Nanobody substitutions against an LprI-like protein

The nanobody covers a largely helical surface of its target, the lysozyme inhibitor LprI-like N-terminal domain-containing protein from Sphingomonadales. This surface mixes methionines and aromatic rings with acidic side chains. All structures and binding outcomes here come from computation, and none from experiment.

Target sequence: MIAVLLLLLAQPDANAAAATEALDDCADPQAQQEMNRCAYLDFQSADAALNEEWATTVAAMKAADAEIDREYDQQPGHYETLLEGQRAWLKYRDAQCLMESFEARGGSMQPMLENFCMTYLTELRIQQLRLMTAGPER

Starting nanobody: EVQLVESGGGLVQPGRSLTLSCAASGSIPDSQPMGWYRQAPGKQRELVAAINSSIAGDADSVKGRFTISRDNAKNSIYLQMNSLRPEDTALYYCARIIPLPDGSPYWGQGTQVTVSS

The two are predicted to dock like this:
């Protein structure tokens, strides 16, 4: 937290560095709670990659919309249709991954399983979006 | 279609160790979460360990005693079981945790582990 760093004039730098190192130690997690946190960080990374691919896909779909001859074509545009699908997919991802986590319902591994699913489905969606805009070189 | 075949079970005394193997007939993507399940007679199937590309965990019922690992070069998943107890007696299966319909059988025959004096 930026505000916490501004207020820590009395604390030694070694304590802040140790806390930061513990939070970033995903090379060899030792406890289930660390594994759960690292699985969440993996999901955050996949979600960030999805947002990057989404921006590329949206730009391509808006460009395709500009080519529609509205005198002869009254179907929904590419971007509008893509967005509706993405909103539905987000709801699907959240619900499916909660269900998958129920393999460890109430147990310490449950958050890890949920985030394993979140990462996996998010990576599959990135591939789907990428293929929508793919030429042979992509 | 990818088939999963479990092996390495047997009869062991309490306190001993076993390593189970799960051989896949084809490549399993690194990102595909995999798990070891067990089912004792009259009980529901239980997920005891899970792994994805970089992170592995175990269930509370086996906490600290079972370790799942993955060798992609051999298309194989392993379960190291230490400090075995009679309560660990079950038929053990490996499986994909998030099944996708591709025609592959989800469950194999399993491998029996019996922990008894």
């Amino acid at each position: 937290m930026i505000a916490v760093l501004l207020l820590l004039l009395a604390q030694p730098d070694a304590n802040a560095a140790a806390a930061t190192e513990a939070l970033d130690d995903c090379a060899d997690p030792q406890a289930q709670q660390e594994m759960n946190r690292c699985a969440y960080l993996d999901f955050q990374s996949a979600d960030a990659a999805l947002n990057e691919e989404w921006a590329t896909t949206v730009a391509a779909m808006k460009a395709a919309d500009a080519e529609i001859d509205r005198e002869y074509d009254q179907q929904p545009g590419h971007y509008e249709t893509l967005l509706e699908g993405q909103r539905a997919w987000l709801k699907y991802r959240d619900a499916q991954c909660l269900m998958e986590s129920f393999e460890a319902r109430g147990g310490s591994m449950q958050p890890m399983l949920e985030n394993f699913c979140m990462t996996y489905l998010t990576e599959l969606r990135i591939q789907q979006l990428r293929l929508m805009t793919a030429g042979p070189e992509r | 279609e990818v088939q999963l075949v479990e092996s390495g079970g047997g009869l062991v005394q309490p306190g001993r160790s076993l390593t189970l193997s799960c051989a896949a007939s084809g490549s399993i993507p690194d990102s595909q979460p995999m798990g070891w399940y067990r089912q004792a007679p009259g009980k529901q199937r239980e997920l005891v360990a899970a792994i994805n590309s970089s992170i592995a965990g175990d269930a509370d019922s086996v906490k600290g005693r079972f370790t799942i690992s993955r060798d992609n070069a051999k298309n194989s998943i392993y379960l190291q079981m230490n400090s075995l107890r009679p309560e660990d007696t079950a038929l053990y299966y490996c499986a994909r945790i998030i099944p996708l319909p591709d025609g592959s059988p989800y469950w194999g025959q399993g491998t029996q582990v019996t922990v008894s004096s």

Numbering runs sequentially along each chain, without an antibody scheme. Each variant is built on and compared with the template, the best design so far. Substitutions always belong to the binder.

What do S31→G in CDR1, A56→L in CDR2 and I98→M in CDR3 do together?

Prediction: Predicted binding is weaker. G31 loses a faint contact with target E123, and L56 rests against target M35 but leaves M112. M98 keeps isoleucine's target partners, E100, C117 and Y120, and adds L121. Elsewhere, binder S54 loses its hydrogen bond to target D42, and binder L100 its packing against target Y120. No single substitution can be blamed.

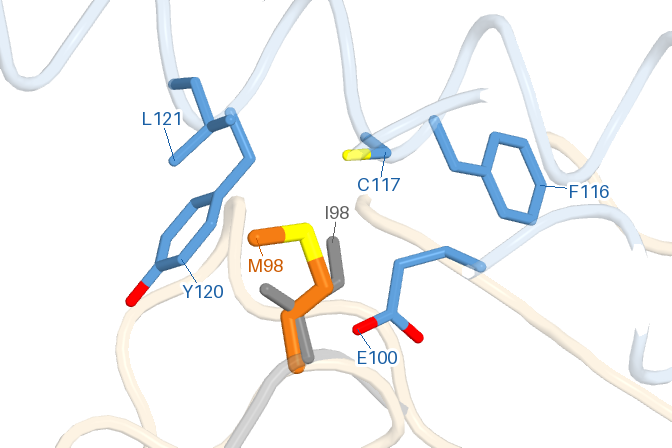
I98→M beside target E100, C117, Y120 and L121, with the old side chain gray, the new one orange and target residues blue. The close-ups each come from a single predicted structure, whose polar contacts are dashed; the text follows the consensus of the predictions, so the two can differ.

How does CDR2 respond to N52→W, I55→F and A59→M?

Prediction: The calculation strongly disfavors this variant. In the template, binder N52 and I55 both lie against target F116, while binder A59 grazes target M109. The variant cannot be placed reliably. Two new rings may crowd target F116, though their separate effects are unknown.

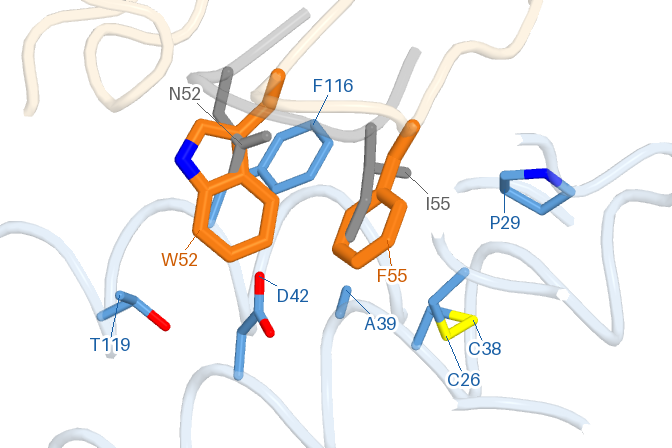
I55→F and N52→W near target C38, A39, D42 and F116.

What follows from A59→Y alone?

Prediction: Predicted binding is much weaker. This CDR2 alanine only brushes target M109, and with tyrosine no dependable complex emerges. A light contact need not mean there is room for a rigid ring.

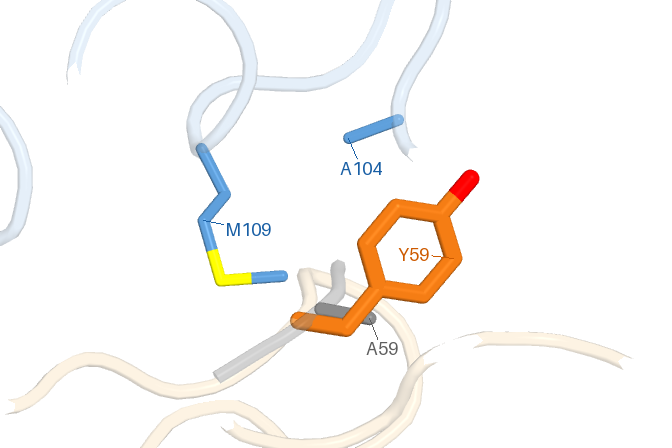
A59→Y beside target A104 and M109.

How does P33→A in CDR1 fare with A50→Y and A56→D in CDR2?

Prediction: The combination underperforms by a wide margin in silico. Binder P33 originally sits against target F116 and Y120, and both CDR2 alanines skim hydrophobic residues, including target M112. The new arrangement is uncertain. Lost proline packing, tyrosine bulk or a charge beside methionines could each contribute.

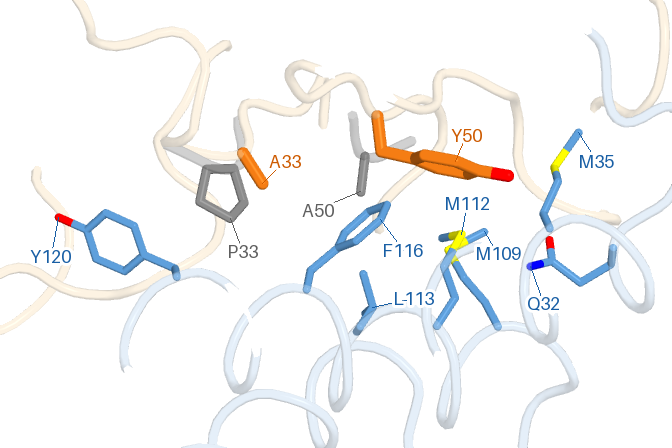
A50→Y and P33→A near target M112, L113, F116 and Y120.

What does I98→L do in CDR3?

Prediction: Predicted binding is about the same, and the template keeps isoleucine. Leucine retains packing with target C117 and Y120 but gives up that with E100. A hydrophobic side chain of equal size apparently serves similarly.

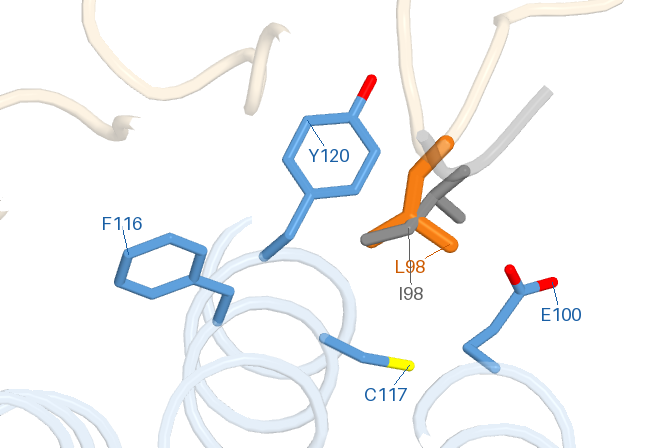
I98→L beside target E100, C117 and Y120.

What is the effect of D58→Y in CDR2?

Prediction: It is predicted to diminish binding. Binder D58 makes a backbone hydrogen bond to target Q32, whereas the tyrosine variant has no trustworthy placement. Tyrosine offers the same backbone atoms, so its bulk or the missing charge may be responsible.

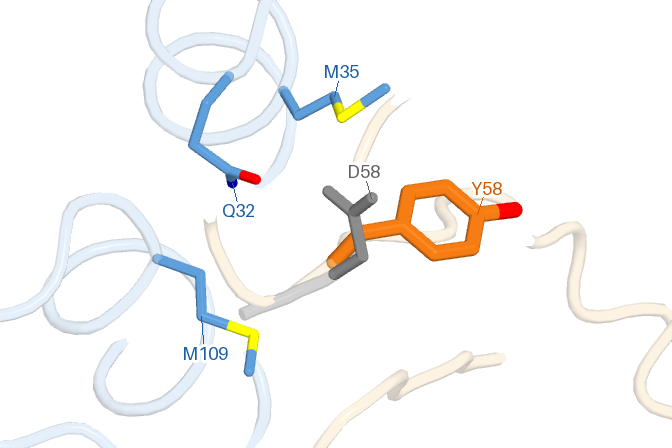
D58→Y near target Q32, M35 and M109.

How does I55→K in CDR2 compare with the template?

Prediction: It is disfavored by the calculation. Isoleucine nestles among target M35, C38, A39, M112 and F116. Lysine forms a salt bridge with target D42 but loses packing against A39 and M112, and binder K63 loses its hydrogen bond to target Q32. The charge pair seems insufficient to repay a poorer hydrophobic fit.

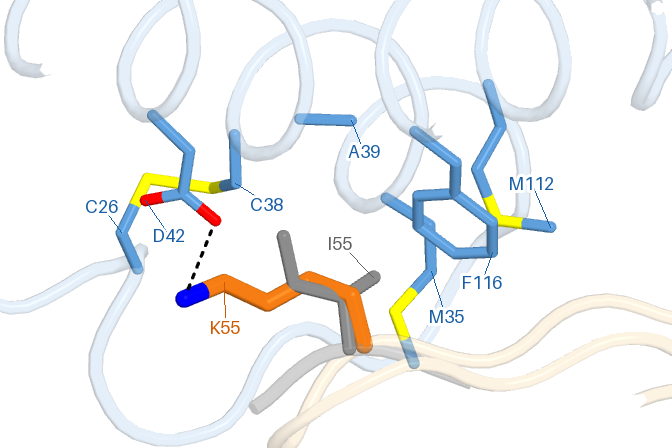
I55→K among target M35, A39, D42, M112 and F116.

What happens when D58→H and A59→M in CDR2 join I97→N in CDR3?

Prediction: The variant performs comparably in silico and is not carried forward. H58 lacks the backbone hydrogen bond to target Q32, M59 settles against target A104 and M109, and N97 loses a slight touch on target L113. Binder S31 gains a hydrogen bond to target E123 and binder Y37 meets target E103, but binder D60 loses its hydrogen bonds to target S108. Gains and losses may cancel.

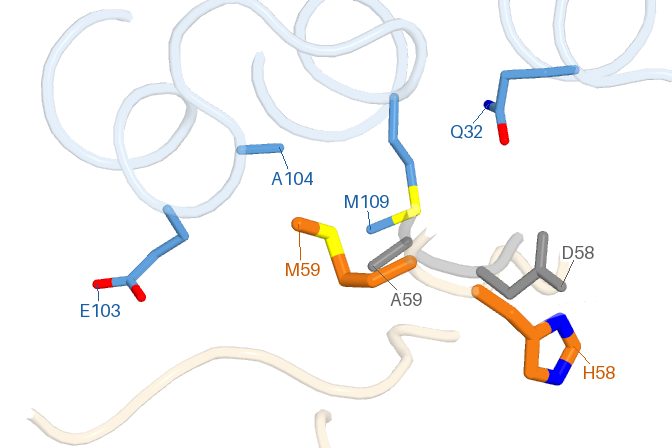
A59→M and D58→H near target Q32, A104 and M109.

What does A56→T do in CDR2?

Prediction: It is predicted to boost binding, and T56 enters the template. Threonine keeps alanine's light contacts with target M35 and M112 and also brushes target Q32, while binder S54 loses its hydrogen bond to target D42. A small polar side chain may suit this mixed patch, but the contacts do not clearly explain the gain.

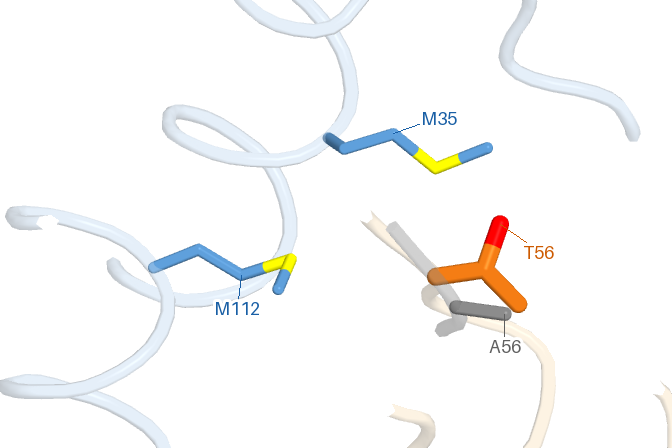
A56→T beside target M35 and M112.

How does Q32→I in CDR1 combine with A50→Y and T56→Y in CDR2?

Prediction: Predicted binding is far weaker. In the template, binder Q32 leans on target Y120, while binder A50 and T56 lightly contact the patch around target M112. No reliable binding geometry remains. Both variants containing A50→Y fare poorly, which suggests crowding there, although neither isolates it.

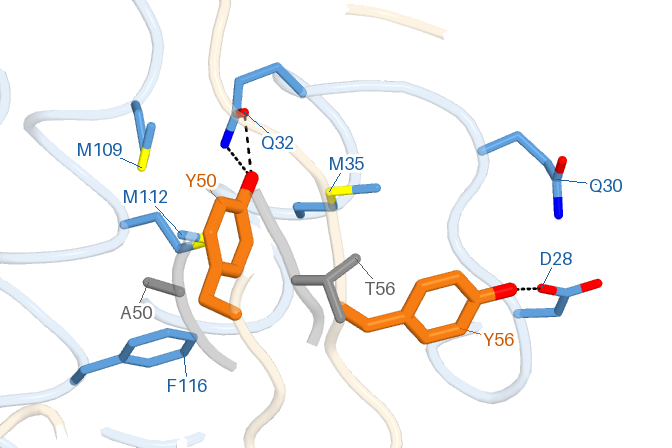
A50→Y and T56→Y near target Q32, M35, M112 and F116.

What comes of N52→Q in CDR2?

Prediction: It is favored by the calculation, and Q52 joins T56 in the template. Asparagine simply rests against target F116. Glutamine, one methylene longer, preserves that contact, hydrogen-bonds to the same residue's backbone and reaches target T119. Binder S31 also gains a hydrogen bond to target E123. The extra reach probably positions the amide better.

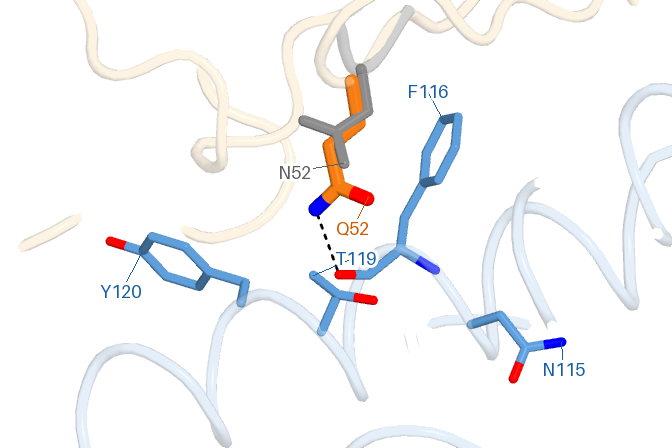
N52→Q beside target F116 and T119.

What results from S31→N in CDR1 with I97→L and L100→P in CDR3?

Prediction: The variant outperforms the template in silico and replaces it. N31 keeps serine's hydrogen bond to target E123 and adds packing against Y120. Like their predecessors, binder L97 only skims target E100 and L113, and binder P100 skims target Y120. Binder Y37 gains packing and a hydrogen bond with target E103. Credit belongs to the substitutions as a set.

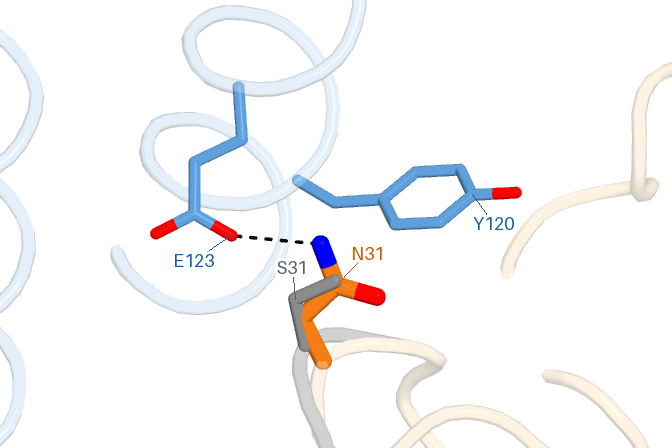
S31→N beside target Y120 and E123.

What does Q32→I in CDR1 do on its own?

Prediction: Computed binding is essentially unchanged, so glutamine stays. Both side chains lie against target Y120, but only glutamine hydrogen-bonds to it. That bond appears dispensable when the packing persists.

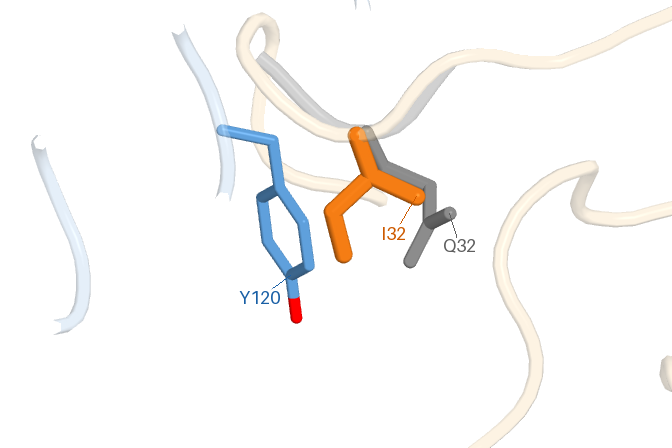
Q32→I beside target Y120.

How does G57→I in CDR2 fare with I98→Y and P101→I in CDR3?

Prediction: The set is predicted to diminish binding greatly. I57 presses against target Q32, M109 and M112, which glycine hardly reaches. Y98 hydrogen-bonds to target Y92 and adds Q96 and L121 but leaves C117, while binder I101 loses proline's contact with target L124. Binder A50 gains packing with target F116, yet binder I55 loses target M112, and binder Y37 and K63 lose hydrogen bonds to target E103 and Q32, respectively. Added bulk may shift the wider interface.

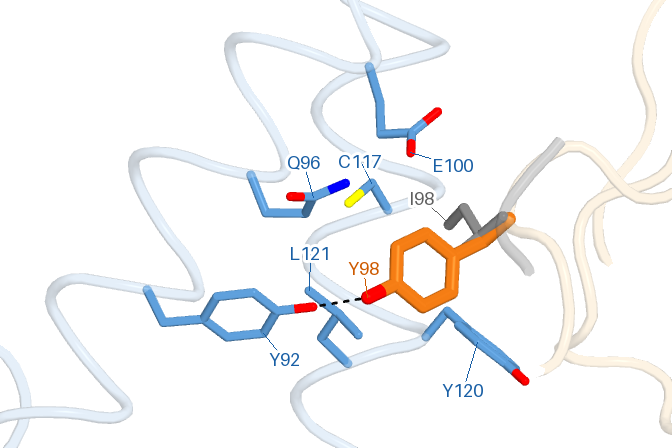
I98→Y among target Y92, Q96, C117 and Y120.

What is the effect of I55→V in CDR2?

Prediction: Predicted binding holds roughly level, and isoleucine stays. Valine preserves packing with target M35, C38, A39, M112 and F116, although binder L47 loses its packing against target E103. A smaller branched hydrophobe seems sufficient here.

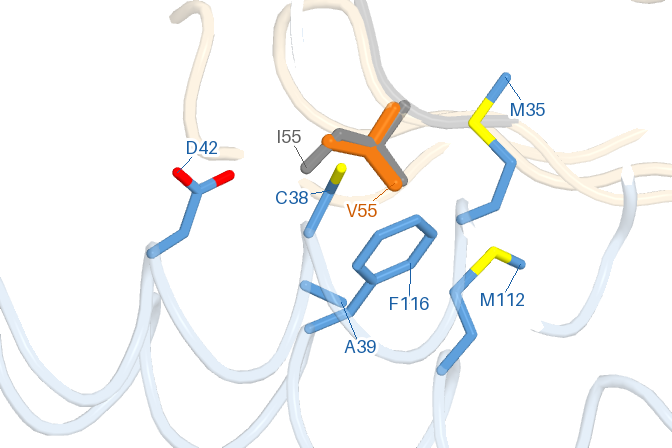
I55→V among target M35, C38, A39, M112 and F116.

The best design overall carries S31→N, N52→Q, A56→T, I97→L and L100→P. Its predicted binding is far stronger than that of the start, and its interface is modelled with confidence.

Final nanobody: EVQLVESGGGLVQPGRSLTLSCAASGSIPDNQPMGWYRQAPGKQRELVAAIQSSITGDADSVKGRFTISRDNAKNSIYLQMNSLRPEDTALYYCARLIPPPDGSPYWGQGTQVTVSS

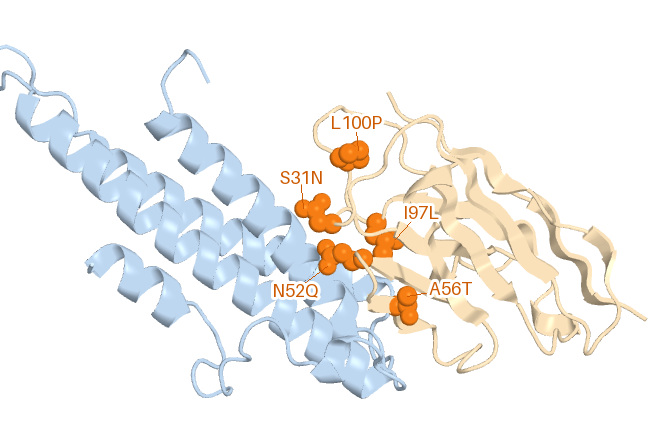
The final complex, with the target pale blue, the binder pale orange and side chains that differ from the start as orange spheres.

Against this target, the predictions favor moderately sized hydrophobic side chains at the main packing sites: isoleucine or valine at binder 55, against target M35, M112 and F116, and isoleucine or leucine at binder 98, against target C117 and Y120. Binder P33 covers target F116 and Y120, and binder P101 meets target L124. Glutamine at binder 52 and threonine at 56 are each favored individually.

Polar contacts complete the favored interface. Binder N31 hydrogen-bonds to target E123, and binder D58 to target Q32 through the backbone. From the binder's framework, Y37 hydrogen-bonds and R45 forms a salt bridge to target E103, while binder D60 and K63 engage target S108.

The calculations disfavor lysine at binder 55 and tyrosine at 58 or 59. Aromatic residues at binder 50, 52, 55, 56 and 98 also merit caution, though that evidence comes only from combined substitutions.